# Nanobody variants against a Rheinheimera nuclear transport factor 2 family protein

Target, a nuclear transport factor 2 family protein from Rheinheimera: MISLNPTIASYWHAFNRHDTEALLSCFDPEAVLLYQNQIWVGCADIQRWQHQHQQQLQLVGAAEQAGQTLVQAKAGQQVWCYMFALQDGKISRLIVEPGVAA

Starting nanobody, numbered sequentially along the chain: QVQLQESGGGLEQAGDSLRLSCAASGLTISRYMMGWFRQAPGKEREFVAYISRSGGDTYYTNSVKGRFTISRDNAKNTVYLQMNSLKPEDTAVYYCARLDPNEDLDSEENNFYWGQGTQVTVSS

This is the structural model for those sequences.
Amino acid sequence: MISLNPTIASYWHAFNRHDTEALLSCFDPEAVLLYQNQIWVGCADIQRWQHQHQQQLQLVGAAEQAGQTLVQAKAGQQVWCYMFALQDGKISRLIVEPGVAA
Amino acid sequence: QVQLQESGGGLEQAGDSLRLSCAASGLTISRYMMGWFRQAPGKEREFVAYISRSGGDTYYTNSVKGRFTISRDNAKNTVYLQMNSLKPEDTAVYYCARLDPNEDLDSEENNFYWGQGTQVTVSS
């Protein structure tokens, strides 16, 4: 079991259940999601992004430092690197990039 | 009459520096997150950089990190993009944008407001 900040743990729980309302509640209203050089700003944009990326991800590892959490997750051979920045207990920025297959 | 007017584009050599400006009228940029995007011929418009309302939070696409700097002067209602170490692949029309959070969850469109663009051409 990977120990995560409660907000980030809630994000993963909501993401893997495809629970849009719970997912959006994890984000700051002005949050920015960067996915492979595409930018999504605010809850409606992030909802559209989530609808395009509905897959189950298995957490591989996490590291935490000074308000930033890096999470590696995978589906089959595809590895993703998630970089969470938190502000006042909400995700203010999330960066998602493909990683190297483990 | 809301308008974002980009300026400062031009023809440069690889390795040169160039500073783009985005002057706003009809809106007060201090209320908004602002960004720069670019569109090369035959390609889709892509994100370059954003800056928070206060100016304290910035982020850059990987291909420009360490070379480009976004900044804002809210008193002059202007956003800047300082572009150093220019490369031919930086050739594009550069657009300034107001990045407004879309709070209408039923909407199929974002609330970005775009400038007219300024051409940057970098020759080798």

All structures and binding outcomes described here were computed, not measured.

## 1. Glu108→Tyr

With Glu108→Tyr in CDR3, the nanobody was predicted to bind more weakly than the starting design, which remained the baseline. Glu108 had only grazed target Arg48, and the variant could not be placed reliably. Losing a negative charge near that arginine may have mattered.

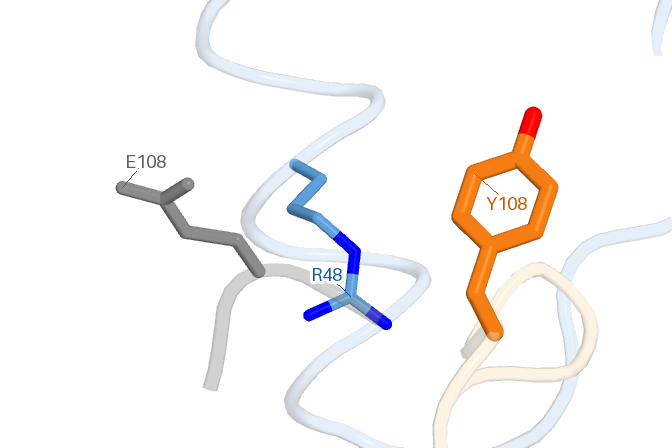
Glu108→Tyr near target Arg48, overlaid on the baseline pose, with the old side chain gray, the new one orange and target residues blue. Each close-up shows one of several predicted models, with close polar atoms joined by dashes; only those that persist from model to model count as bonds in the text.

## 2. Asp57→Asn

Asp57→Asn in CDR2 was predicted to bind much more weakly and was discarded. Asp57 had formed a salt bridge with Arg93 on a target strand. Asparagine is similar in size but neutral, so the absence of a dependable pose suggested that the charge was important.

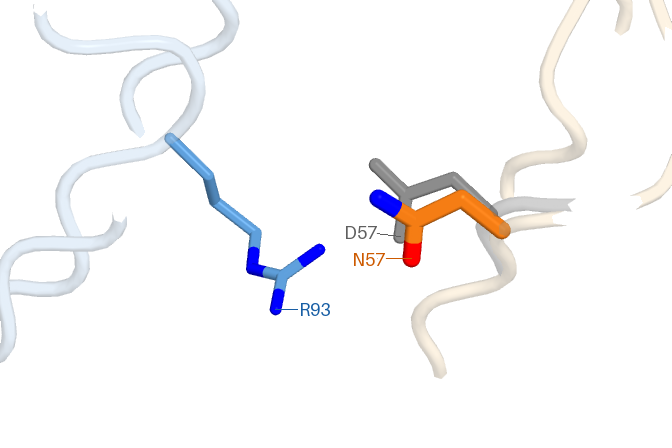
Asp57→Asn near target Arg93, overlaid on the baseline pose.

## 3. Tyr59→Glu and Leu105→Tyr

Combining Tyr59→Glu in CDR2 with Leu105→Tyr in CDR3 gave much weaker predicted binding, and neither was kept. Tyr59 had rested on target strand residues Leu34, Arg93 and Ile95, and Leu105 on helical Leu24, Cys43 and Ala44. Two largely nonpolar contacts changed at once, and without a reliable pose their effects could not be separated.

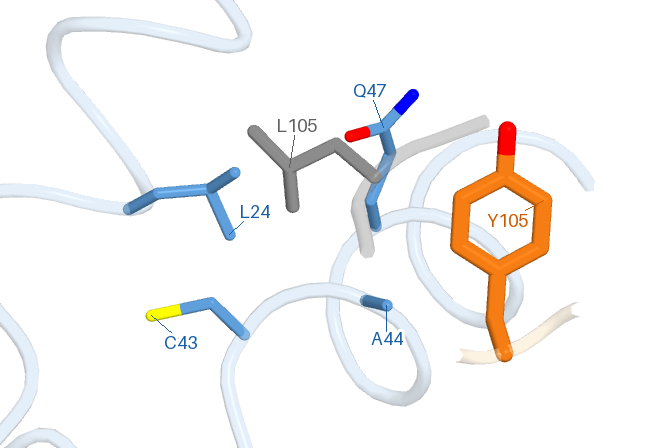
Leu105→Tyr near target Leu24, Cys43, Ala44 and Gln47, overlaid on the baseline pose.

## 4. Leu105→Phe and Asn110→Arg

The CDR3 pair Leu105→Phe and Asn110→Arg was predicted to bind more tightly and became the baseline. Phe105 kept leucine's contacts and added a backbone hydrogen bond to target Gln47. Whereas Asn110 had only brushed target Asp45 and Arg48, the longer, cationic Arg110 formed a salt bridge with Asp45, lay against Trp40 and hydrogen-bonded to the Ile39 backbone. Either mutation could have contributed.

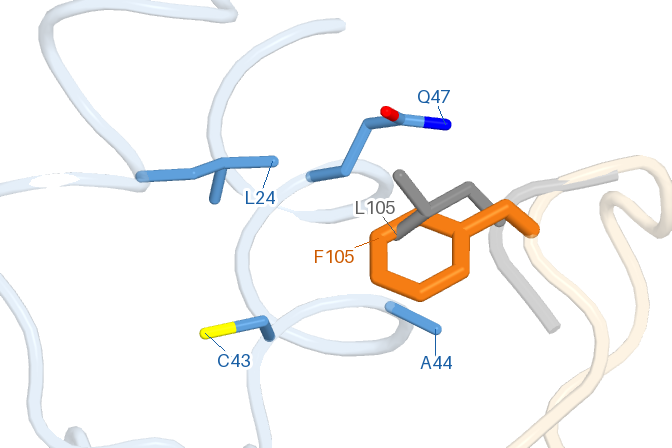
Leu105→Phe with target Leu24, Cys43, Ala44 and Gln47.

## 5. Tyr59→Lys and Arg110→Trp

Predicted binding was much weaker with Tyr59→Lys and Arg110→Trp, so the baseline stood. No trustworthy pose emerged. Lysine would have brought a positive charge near target Arg93 in place of a ring, while tryptophan could not have reproduced the salt bridge to target Asp45.

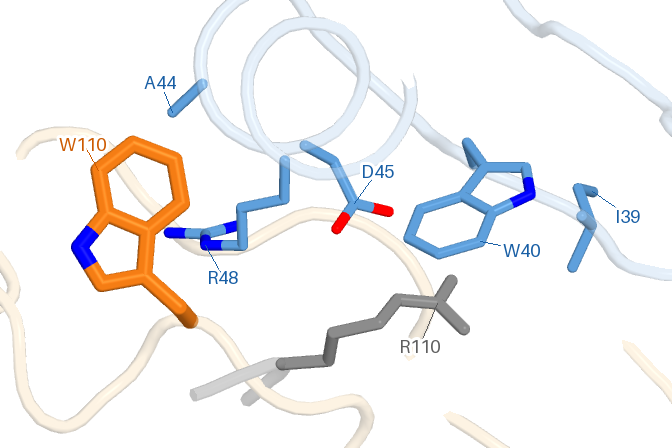
Arg110→Trp near target Ile39, Trp40 and Asp45, overlaid on the baseline pose.

## 6. Tyr50→Asn and Asp104→Ser

The variant carrying Tyr50→Asn in CDR2 and Asp104→Ser in CDR3 was predicted to bind much more weakly and was dropped. Tyr50 had covered target Val32 and Ile39 and hydrogen-bonded to Arg93, while Asp104 had a backbone hydrogen bond to target Arg48. The variant's placement was uncertain, but asparagine was probably too short and polar to replace the ring.

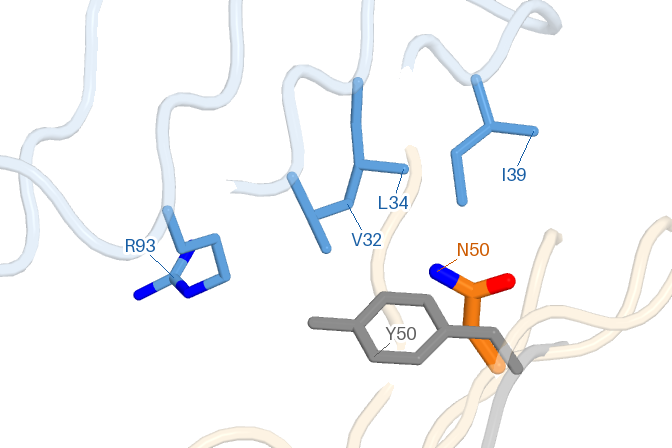
Tyr50→Asn with target Val32, Leu34, Ile39 and Arg93.

## 7. Asp104→Tyr and Ser107→Ile

Together, Asp104→Tyr and Ser107→Ile in CDR3 were predicted to bind more weakly and were not retained. Ile107 preserved serine's backbone hydrogen bond to target Arg48, but Tyr104 lost aspartate's and found no stable partner. Binder Phe105 also lost contact with target Cys43, suggesting a small shift of the loop.

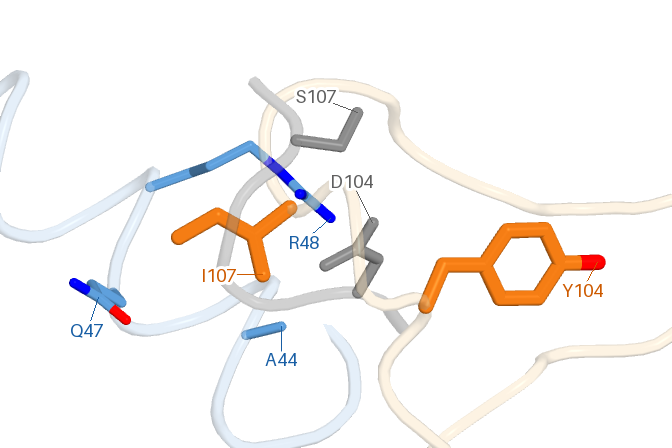
Asp104→Tyr and Ser107→Ile with target Ala44, Gln47 and Arg48.

## 8. Tyr50→Asp and Asp100→Tyr

Much weaker binding was predicted for Tyr50→Asp with Asp100→Tyr, leaving the baseline unchanged. Asp100 in CDR3 had made only marginal contact with target Val41, and the variant had no reliable pose. As in variant 6, a short polar residue replaced the ring covering target Val32 and Ile39, a plausible shared cause.

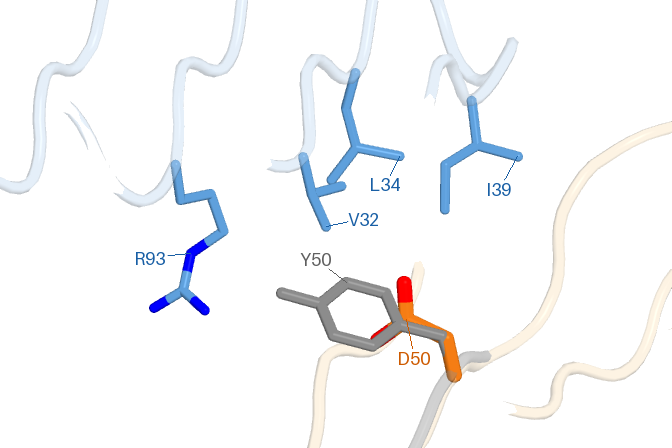
Tyr50→Asp near target Val32, Leu34, Ile39 and Arg93, overlaid on the baseline pose.

## 9. Glu103→Asp and Phe105→Leu

Glu103→Asp and Phe105→Leu in CDR3 left predicted binding about the same and were not adopted. Glu103 had skimmed target Ala44 and Arg48, whereas Asp103 made no persistent contact. Leu105 kept phenylalanine's contacts and also lay against target Gln47. Binder Asn102 gained contacts with target Ala44, perhaps offsetting losses at binder Met33, Tyr59 and Asp104.

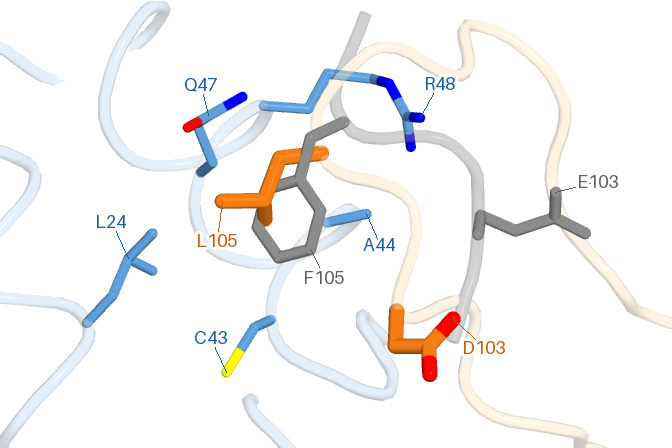
Phe105→Leu and Glu103→Asp with target Leu24, Cys43, Ala44, Gln47 and Arg48.

## 10. Glu103→Asp and Phe105→Tyr

Paired with Phe105→Tyr, Glu103→Asp was predicted to bind more tightly, and both mutations entered the baseline. Asp103 now met target Ala44 and formed a salt bridge with Arg48. Tyr105 kept the contacts with target Cys43, Ala44 and Gln47, though not Leu24. This variant differed from variant 9 only at position 105, so tyrosine was favored over leucine here. By inference, Tyr59→Glu was the likelier liability in variant 3.

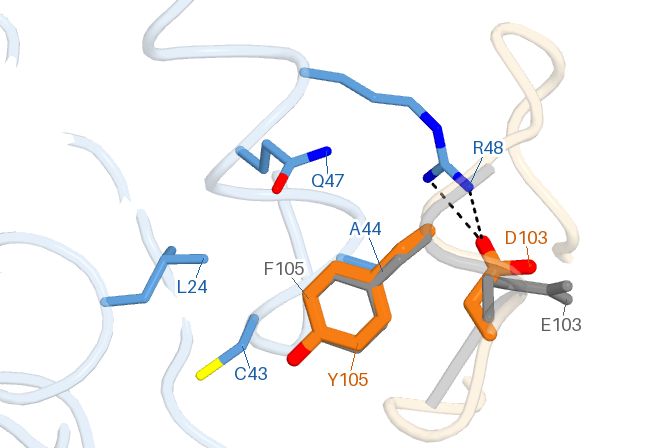
Phe105→Tyr and Glu103→Asp with target Leu24, Cys43, Ala44, Gln47 and Arg48.

## 11. Arg53→Lys

Tighter binding was predicted for Arg53→Lys in CDR2, which was carried forward. Both residues formed a salt bridge with Glu30 in a target loop, so that contact did not explain the gain. Elsewhere, binder Tyr59 gained packing and a hydrogen bond with target Glu97, while Asn62 lost its bond to that residue and Leu99 left target Val41. Binder Phe47 exchanged a backbone hydrogen bond with target Asn37 for packing. Lysine may have let the nanobody settle differently.

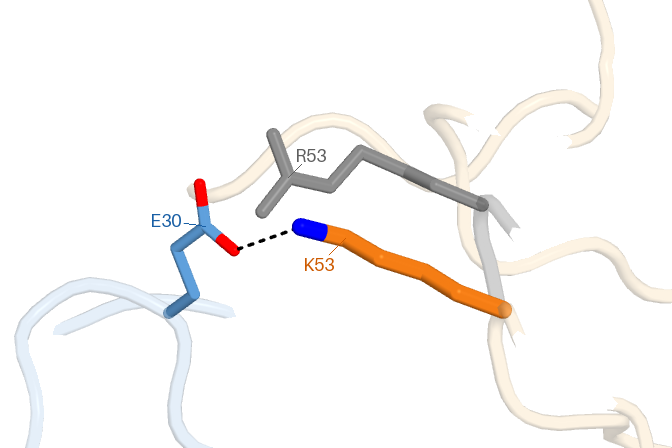
Arg53→Lys with target Glu30.

## 12. Leu99→Ile and Asn102→Gly

The CDR3 mutations Leu99→Ile and Asn102→Gly were predicted to bind more weakly and were set aside. Ile99 sat more closely against target Val41 than leucine had. Asn102, however, had made backbone-to-backbone hydrogen bonds with target Val41, Cys43 and Ala44 and a further bond to Asp45, whereas Gly102 only grazed Ala44. Glycine's flexibility may have loosened this network.

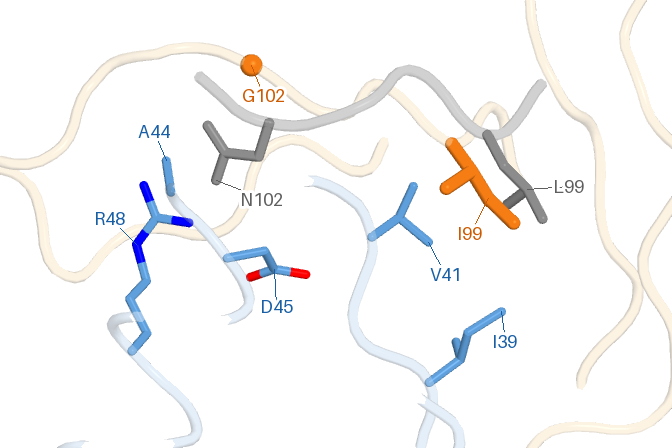
Asn102→Gly and Leu99→Ile with target Ile39, Val41, Ala44 and Asp45.

## 13. Tyr59→Gln and Asn102→Gly

With Tyr59→Gln and Asn102→Gly, the nanobody was predicted to bind much more weakly, and the baseline was kept. No dependable pose was found. Variant 12 had lost less with the same glycine, hinting at an added cost from removing the Tyr59 ring from target Leu34, Ile95 and Glu97, although position 99 also differed.

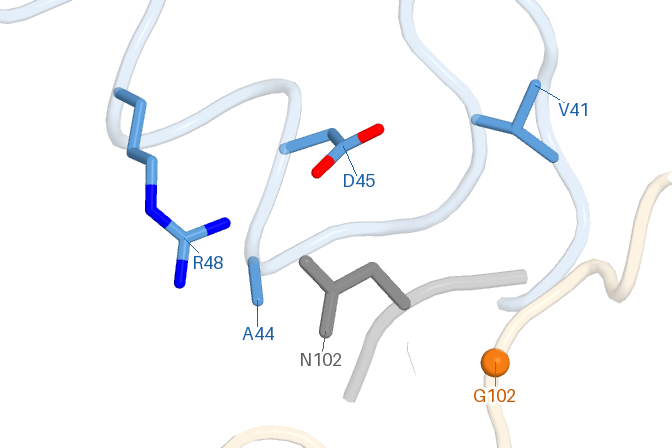
Asn102→Gly near target Val41, Ala44, Asp45 and Arg48, overlaid on the baseline pose.

## 14. Met33→Ala and Arg110→Asn

Met33→Ala in CDR1 with Arg110→Asn gave much weaker predicted binding and was rejected. The complex could not be modelled with confidence. Both side chains were shortened, probably forfeiting methionine's contact with target Val32 and arginine's hydrogen bond to the target Ile39 backbone.

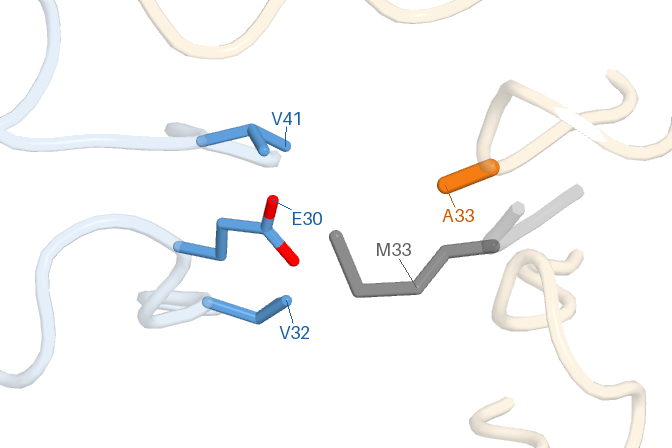
Met33→Ala with target Glu30, Val32 and Val41.

## 15. Asp57→Ser and Tyr59→Val

The CDR2 pair Asp57→Ser and Tyr59→Val was predicted to bind much more weakly and was not kept. Its pose was unresolved. Serine lacked the charge to pair with target Arg93, echoing variant 2, and valine had neither tyrosine's reach across target Leu34 and Ile95 nor a hydroxyl for Glu97.

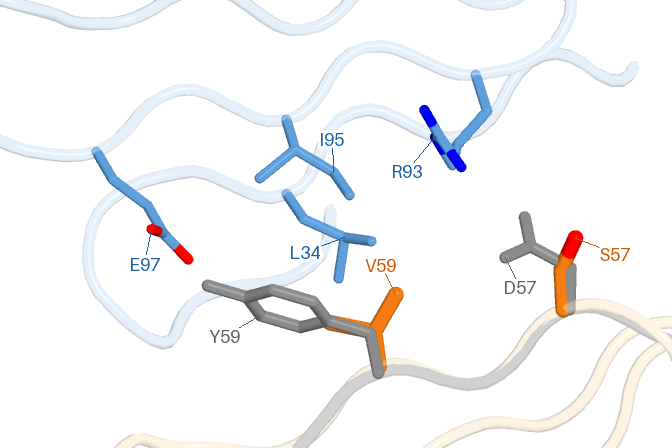
Tyr59→Val and Asp57→Ser near target Leu34, Arg93, Ile95 and Glu97, overlaid on the baseline pose.

## 16. Pro101→Lys and Asn102→Arg

For Pro101→Lys with Asn102→Arg in CDR3, much weaker binding was predicted, and the baseline held. Lys101 kept proline's contact with target Glu30 but lost Val41. Arg102 merely brushed target Ala44, giving up asparagine's hydrogen bonds, and binder Tyr59 disengaged from target Glu97. Long, flexible side chains may have disturbed this closely fitted stretch.

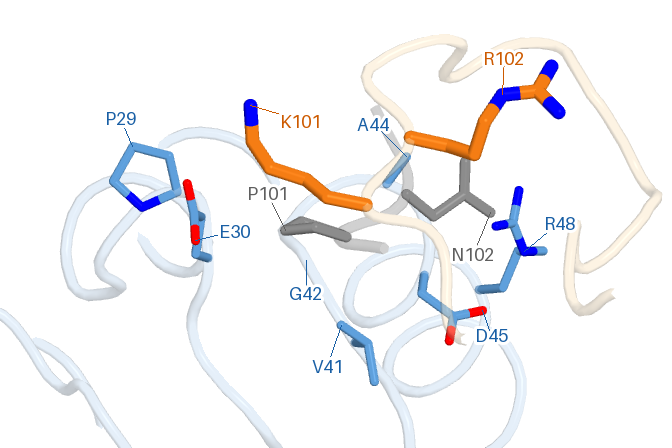
Asn102→Arg and Pro101→Lys with target Glu30, Val41, Ala44 and Asp45.

## 17. Tyr105→Gln and Phe112→Leu

Tyr105→Gln and Phe112→Leu in CDR3 were predicted to bind much more weakly and were discarded. Tyr105 had covered target Leu24, Cys43, Ala44 and Gln47, but Gln105 only skimmed Arg48. Leu112 failed to hold phenylalanine's contacts with target Ile39 and Val41. Losing packing on both the helical and strand surfaces probably explained the decline.

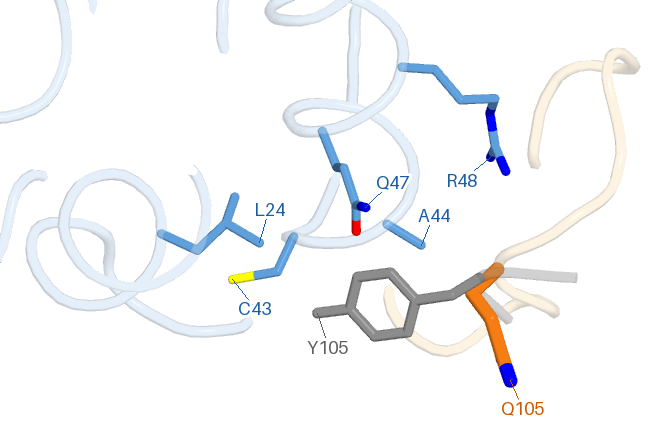
Tyr105→Gln with target Leu24, Cys43, Ala44, Gln47 and Arg48.

## 18. Tyr59→Ile and Asp104→Trp

The combination of Tyr59→Ile and Asp104→Trp was predicted to bind more weakly and was not adopted. Ile59 touched target Leu34 and Arg93 but lost Ile95 and Glu97. Trp104 lay against target Ala44 without aspartate's backbone bond to Arg48, and binder Asn102 lost backbone bonds to target Val41 and Cys43. The new nonpolar contacts apparently did not compensate.

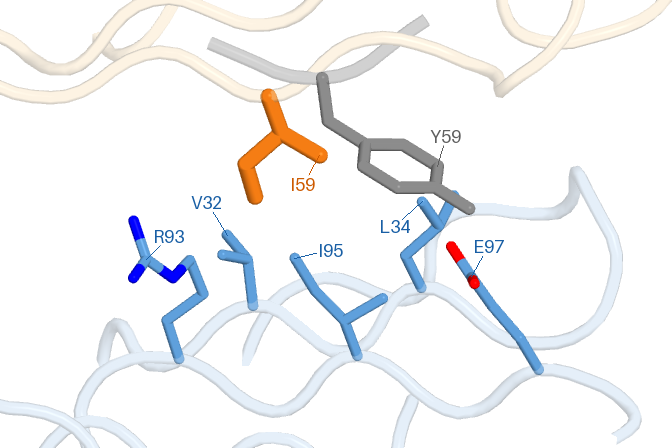
Tyr59→Ile with target Leu34, Arg93, Ile95 and Glu97.

## Final design and target preferences

Variant 11 was the best overall, differing from the start by Arg53→Lys, Glu103→Asp, Leu105→Tyr and Asn110→Arg. It was predicted to bind much more tightly than the starting design, with a moderately confident interface.

Final sequence: QVQLQESGGGLEQAGDSLRLSCAASGLTISRYMMGWFRQAPGKEREFVAYISKSGGDTYYTNSVKGRFTISRDNAKNTVYLQMNSLKPEDTAVYYCARLDPNDDYDSEERNFYWGQGTQVTVSS

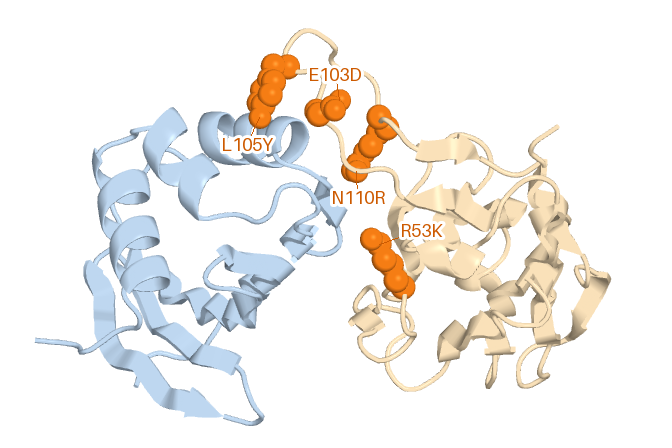
The final complex, with the target pale blue, the binder pale orange and side chains that differ from the start as orange spheres.

The predictions favored nonpolar cover for the target's strand residues Val32, Leu34, Ile39, Val41 and Ile95, supplied by binder Met33, Phe37, Phe47, Tyr50, Tyr59 and Phe112. Around that patch, they favored an acidic residue at binder position 57 for target Arg93, lysine at 53 for target Glu30, and arginine at 110 to reach the target Ile39 backbone.

On the helical surface, they favored tyrosine at binder position 105, with Pro101 and Asn102 fitted closely around target Val41 to Asp45 and Asp104 bonded to target Arg48. Asp103 was retained, although its salt bridge did not persist in the final model.

The changes to avoid were neutralizing binder Asp57, replacing Tyr50, Tyr59 or Asn102, and adding bulky aromatics at positions 104 or 108. Most were tested only in pairs, so their individual predicted costs remained uncertain.